Scientist: The target is a jacalin-type lectin domain-containing protein from Saponaria officinalis: MITHGPYGGRGLQNWSIESGQGGRIKKVMIKHGFIVDGIGFEIVDAFNKSFVTWFSGPGGGTAEINLDPEEYISQISGTHGLYHNITSMTIITSLKIHTNVRPQGYGPFGSSRAVSRNEPFASTLLSDHAIVRFSGIVGEHLISINAFSAPLLFGIHRS

The starting binder is a nanobody: QVQLQESGGGLVQAGDSLRLSCAASGRSISTDFMGWFRQAPGKEREFVAGIDGDGKLTHYADFVKGRFTISRDNVKNTVYLQMNSLKPEDTAVYYCAANPDGGDSDEAEDFDYWGQGTQVTVSS

Predicted structure:
Amino acid sequence: MITHGPYGGRGLQNWSIESGQGGRIKKVMIKHGFIVDGIGFEIVDAFNKSFVTWFSGPGGGTAEINLDPEEYISQISGTHGLYHNITSMTIITSLKIHTNVRPQGYGPFGSSRAVSRNEPFASTLLSDHAIVRFSGIVGEHLISINAFSAPLLFGIHRS
Amino acid sequence: QVQLQESGGGLVQAGDSLRLSCAASGRSISTDFMGWFRQAPGKEREFVAGIDGDGKLTHYADFVKGRFTISRDNVKNTVYLQMNSLKPEDTAVYYCAANPDGGDSDEAEDFDYWGQGTQVTVSS
Repeated sequence: MITHGPYGGRGLQNWSIESGQGGRIKKVMIKHGFIVDGIGFEIVDAFNKSFVTWFSGPGGGTAEINLDPEEYISQISGTHGLYHNITSMTIITSLKIHTNVRPQGYGPFGSSRAVSRNEPFASTLLSDHAIVRFSGIVGEHLISINAFSAPLLFGIHRS
Repeated sequence: QVQLQESGGGLVQAGDSLRLSCAASGRSISTDFMGWFRQAPGKEREFVAGIDGDGKLTHYADFVKGRFTISRDNVKNTVYLQMNSLKPEDTAVYYCAANPDGGDSDEAEDFDYWGQGTQVTVSS
């Protein structure tokens, strides 16, 4: 796997998720407002069982991205910075999810309001690779995110 | 450049369902991020639901809690809000709005075009 990140703040990671062999990400869910409060996933495993997992603080409205069966995440991008002048920790202030079907991305999620030292990030877009694992740090907000890409030949994706 | 016209409002009882429609004219809205907002008397206008151009991204305010479903028919240039399990607290004027930039937003200031609104009244 190829590692992308970490994006956002530094610290001990407290969450991780992967689609697993023969599985896929069916849905990406993002809680956001001025910044990104959390991320969630619906994973369908190799036995066609689905599971929903959230890594989120309490705030924000919920956006849902429904991925088609042949649609895979190719890249993440966004911004990271300080939220309110009283926080000393960098967090994810906006996020976009890019796929083979929508290269321009879904989002941005999080309007990057009330932020300072806001800087862009983007994972490397690699031909014939899908993002199949994420990890990061979550607290009151989404603090950091990593993405891990693998060649499509290890999954069920065909394009 | 686009005109939005809501319909389907009315008086219903708590627990009932209602379907709002928003017909667009003047141009295609097939790439716009479309939203529903509501405003109750004495309250600020608040986001209800949004949907992107191909319908694959939906966004719901926290208070919706699975009761409402936004959808669109790009052939008919129309957006819908299916409202189930209506409560008296849902009483408001409901507005359709368009963001031609296509980006997901729950902020009224990001929407350039607005309908005139349709009244939904839910009696107990």

Where do they meet?

Colleague: Numbering each chain sequentially, without an antibody scheme, binder K56 and T58 in CDR2 and framework Y60 pair backbones with target strand residues N66, E64 and T62. Binder L57 rests against target Y106 and F109, while acidic residues in CDR2 and CDR3 reach target R102 and R113. All structures and binding effects here are computed and would need experiments to confirm them.

Scientist: The first variant is D54S+D104G. Binder D54 forms a salt bridge with target R102, and binder D104 touches target H32 and F109. Is the pair deleterious to binding?

Colleague: No, it is predicted to be advantageous and becomes the template, the design that further changes are made on. S54 has no stable contact and G104 only grazes target G107 and P108, but the backbones of binder G102 and G103 now hydrogen-bond to target R102 and G107. CDR3 may settle differently, though neither change can be credited alone.

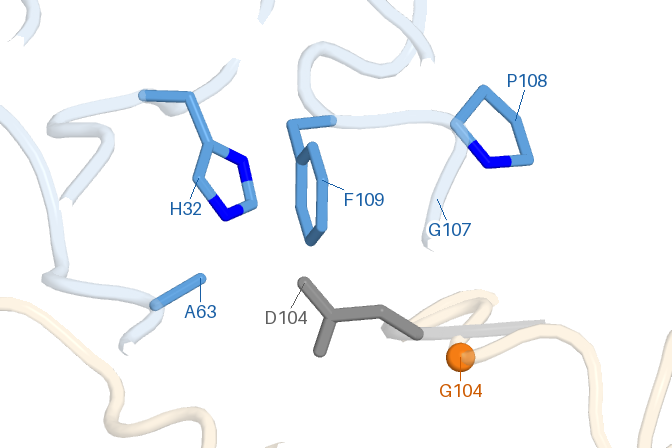
D104G is shown with the old residue gray, the new one orange, and target residues including H32, G107 and F109 blue. Each close-up shows one of several predicted models, with close polar atoms joined by dashes; the text follows the consensus of the predictions, so the two can differ.

Scientist: Binder K56 forms salt bridges with target D68 and E71. I'd welcome your opinion on whether K56G pushes affinity up or down.

Colleague: Far down in the prediction, with no reliable bound arrangement. Glycine removes the positive charge facing both acids and probably loosens the backbone that pairs with target N66.

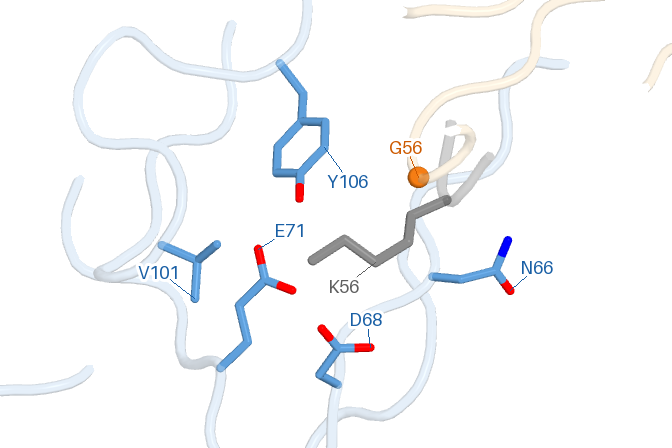
K56G is shown with target N66, D68, E71 and Y106.

Scientist: Binder G103 makes that backbone hydrogen bond with target G107. Does G103L undermine what the template already does well?

Colleague: Yes, predicted binding weakens. Leucine finds no lasting partner, and the hydrogen bonds from binder G102 to target R102 and binder E107 to target S111 also disappear. The loop may need glycine's flexibility to lie this close.

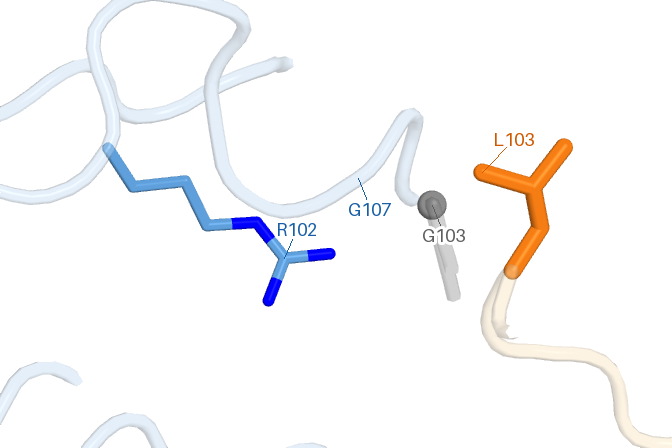
G103L is shown beside target R102 and G107.

Scientist: Binder D32 in CDR1 has no regular contact, while L57 lies against target Y106 and F109. Would D32Y+L57Y be a step backward?

Colleague: Yes, modelled binding worsens greatly, and the binder cannot be placed with confidence. Tyrosine may be too bulky at position 57, but this pair cannot separate that from an effect of D32Y.

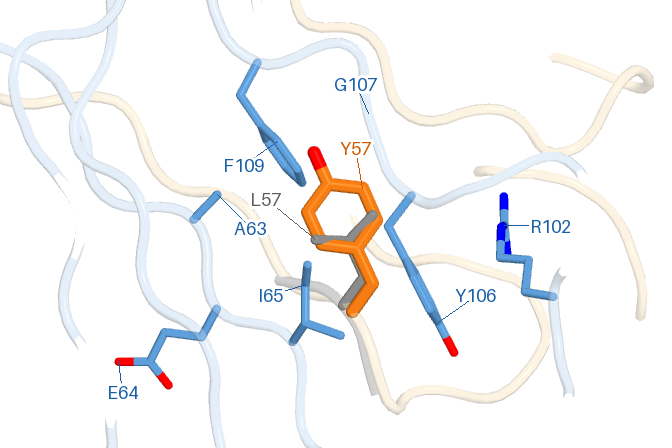
L57Y is shown among target A63, I65, Y106 and F109.

Scientist: L57P+G103S changes the same leucine, along with the glycine bonded to target G107. Is that deleterious?

Colleague: Yes, severely so by prediction, and no convincing complex emerges. Proline could distort the paired CDR2 strand and serine could restrict CDR3, so either or both may be responsible.

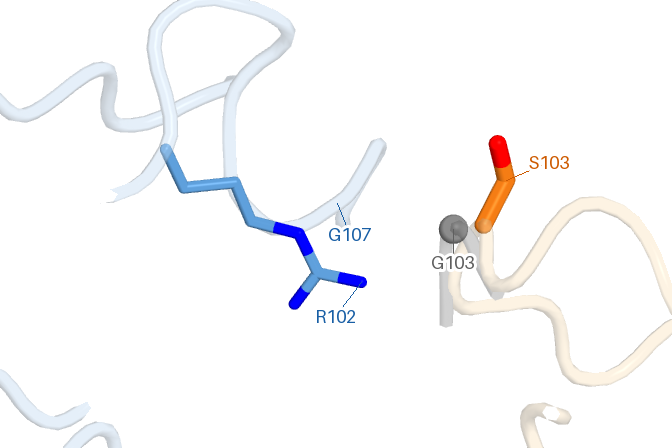
G103S, laid onto the earlier design's pose, is shown with target R102 and G107.

Scientist: Binder H59 in CDR2 hydrogen-bonds to target H32 and sits against it and A63. Do you expect H59Q to push affinity up or down?

Colleague: Up, as computed, and this becomes the template. Glutamine keeps the hydrogen bond and the A63 contact, while binder G103 loses its bond to target G107. A flexible amide may fit more easily than a ring, but the contacts don't really explain the gain.

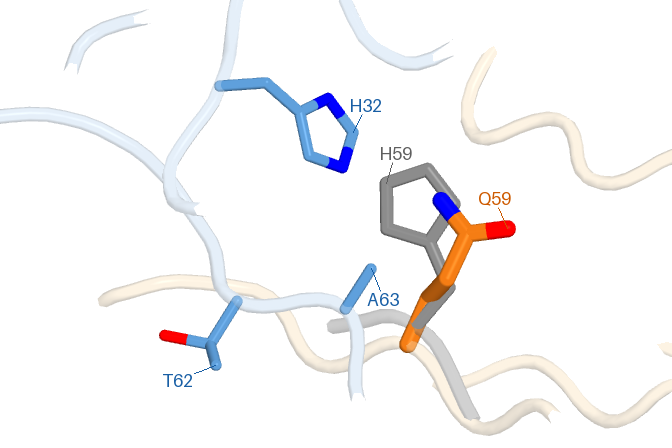
H59Q is shown with target H32, T62 and A63.

Scientist: L57E puts an acid where leucine meets target Y106 and F109. Does it undermine the template?

Colleague: Yes, it lowers predicted binding. Glutamate still touches both rings and adds a hydrogen bond to the backbone of target G107, but binder Q59 loses its bond to target H32. Partly burying a charge probably costs more than the new bond returns.

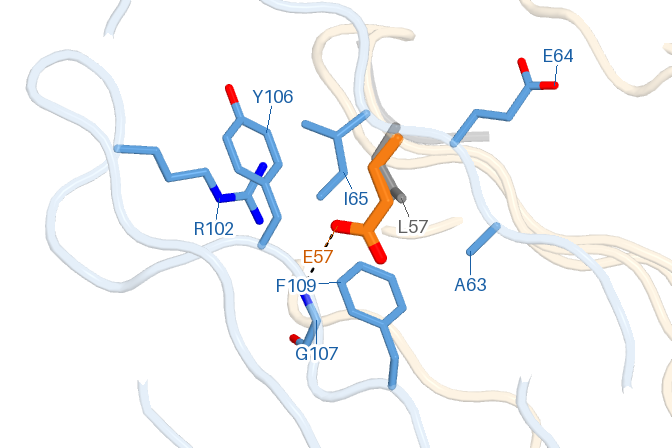
L57E is shown near target Y106, G107 and F109.

Scientist: Binder D52 and E107 form salt bridges with target R102 and R113, respectively. Would D52E+E107K set this binder back?

Colleague: Yes, binding is expected to worsen. E52 keeps its bridge, while K107 has none and leans on target S111. Lysine may be repelled by the nearby arginine, or the longer acid may fit less well; the two effects aren't separated.

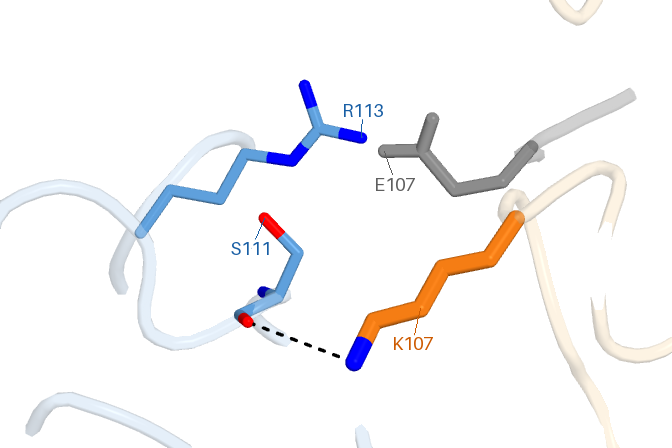
E107K is shown with target S111 and R113.

Scientist: L57R+E107W replaces both the leucine against the target's aromatic pair and the acid facing target R113. Is it harmful to binding?

Colleague: Yes, the predicted loss is large, with no trustworthy pose to inspect. A long, charged arginine seems poorly suited to leucine's hydrophobic spot, though the bulky tryptophan may contribute too.

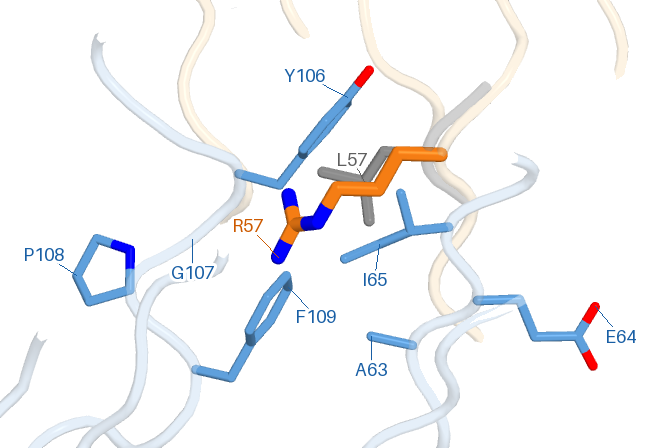
L57R, laid onto the earlier design's pose, is shown with target I65, Y106 and F109.

Scientist: Binder T58 pairs backbones with target E64, and E107 still bridges to target R113. In your view, which way does T58V+E107V move affinity?

Colleague: Upward in the prediction, so both changes enter the template. V58 keeps the backbone bond and also nestles against target E64. V107 only brushes target R113, and binder Q59 loses its bond to target H32. Valine favors strand geometry, which could help at position 58, but this variant alone can't assign the credit.

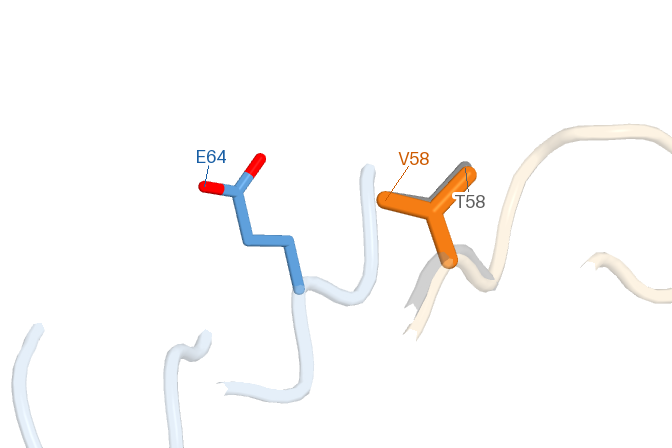
T58V is shown beside target E64.

Scientist: Binder G102 bonds through its backbone to target R102, and binder E109 hardly reaches target R113. Does G102V+E109D undermine what the template does well?

Colleague: No, it keeps pace in predicted binding, and the template stays unchanged. V102 just skims target R102, and D109 has no persistent contact. That suggests neither original contact is essential.

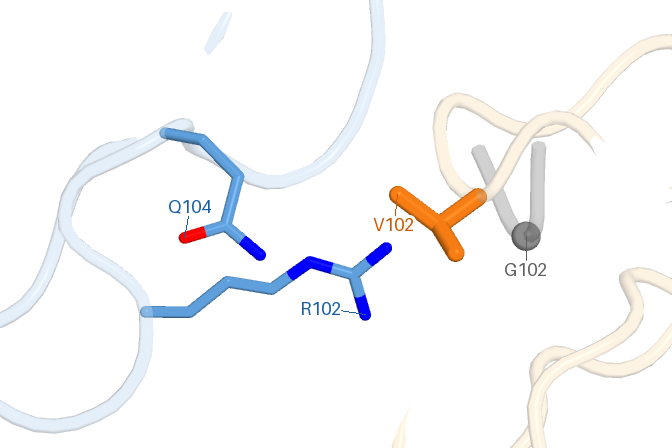
G102V is shown with target R102 and Q104.

Scientist: Binder V107 makes only glancing contact with target R113. Would reverting it with V107E be a step backward?

Colleague: No, the prediction is more like standing still, so valine stays. Glutamate regains the salt bridge and hydrogen-bonds to target S111, perhaps gaining little because water competes for these groups. Since the reversion is neutral, T58V probably supplies the earlier improvement.

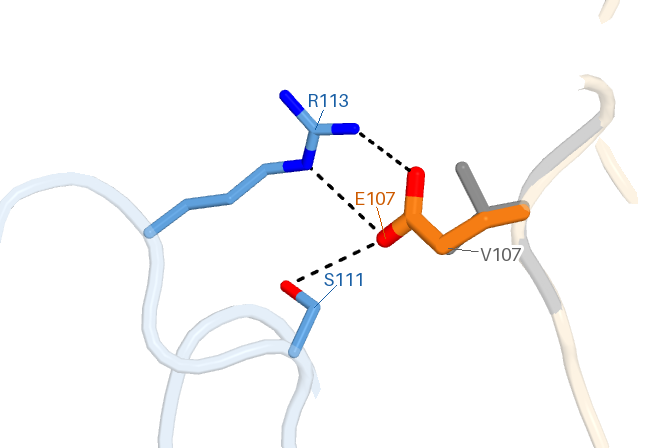
V107E is shown near target S111 and R113.

Scientist: Another reversion, G104D, replaces a glycine that lightly touches target G107 and P108. Is it deleterious?

Colleague: No, it is computed to be advantageous and joins the template. Aspartate now forms a salt bridge with target R102, and lies against target G107, hydrogen-bonding to its backbone. Binder Q59 also recovers its bond to target H32. D104 has different partners than in the starting design, possibly because D54S leaves target R102 room for another acid.

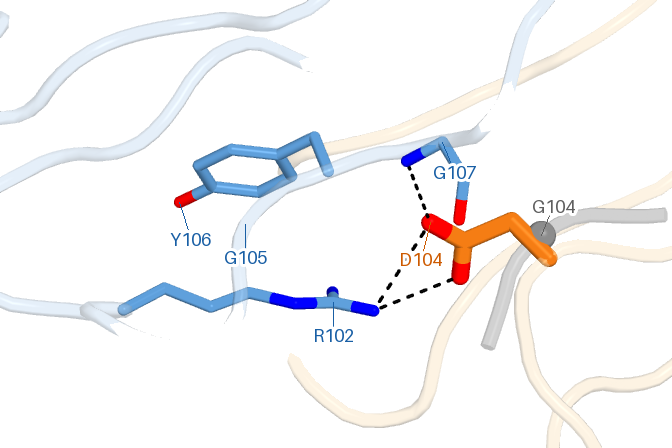
G104D is shown with target R102, Y106 and G107.

Scientist: L57Y+D104N changes that aspartate and the leucine touching target Y106 and F109. Would you say affinity goes up or down?

Colleague: Sharply down, as modelled. Tyrosine additionally reaches target A63 and I65, but binder Q59 loses its contacts with target H32 and F109. N104 still touches target G107, without the hydrogen bond or salt bridge. Crowding and the lost charge are both plausible causes.

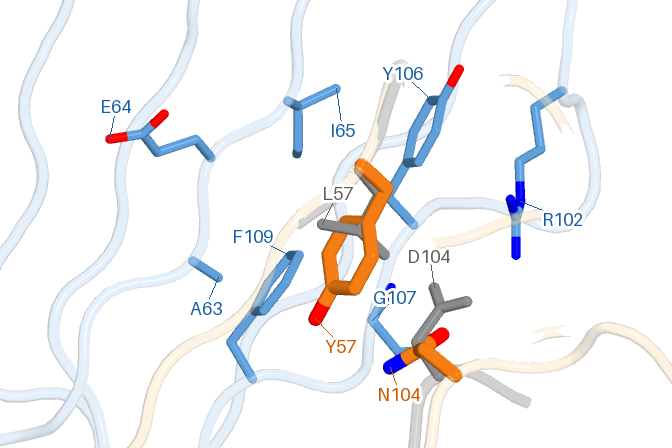
L57Y+D104N is shown among target A63, I65, R102, Y106, G107 and F109.

Scientist: L57F on its own keeps a hydrophobic side chain where leucine meets those target rings. Does it undermine the template?

Colleague: Yes, predicted binding falls. Phenylalanine keeps both rings and adds target A63 and I65, but binder K56 loses its hydrogen bond to target Y106, and Q59 loses target H32 and A63. The larger side chain seems to gain contacts at its neighbors' expense.

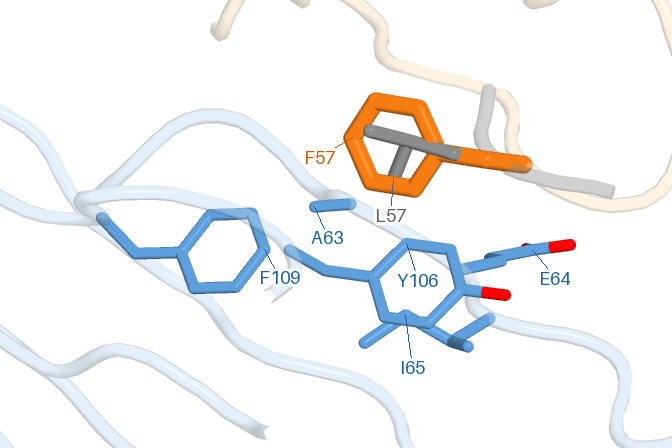
L57F is shown with target A63, I65, Y106 and F109.

Scientist: Which design comes out best overall?

Colleague: The one carrying D54S+T58V+H59Q+E107V, with D104 restored. It has a confidently modelled interface and is predicted to bind far better than the start: QVQLQESGGGLVQAGDSLRLSCAASGRSISTDFMGWFRQAPGKEREFVAGIDGSGKLVQYADFVKGRFTISRDNVKNTVYLQMNSLKPEDTAVYYCAANPDGGDSDVAEDFDYWGQGTQVTVSS

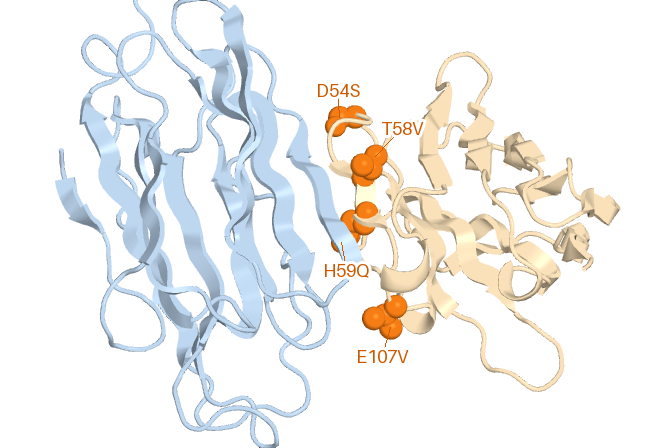
The whole final complex is shown with the target pale blue, the binder pale orange, and side chains that differ from the start as orange spheres.

Scientist: So what does this target want from a binder?

Colleague: The predictions favor a strand paired with target T62, E64 and N66 through binder positions 60, 58 and 56. Along it, they favor lysine at 56 for target D68 and E71, leucine at 57 for target Y106 and F109, valine at 58 against target E64, and glutamine at 59 for target H32. Aspartates at binder 52 and 104 hold target R102, while binder 107 does about equally well with valine or glutamate.

They argue against removing K56, putting leucine at binder 103, or placing a charge or aromatic ring at 57. Every variant replacing L57 fares worse, even when the new side chain touches more of the target.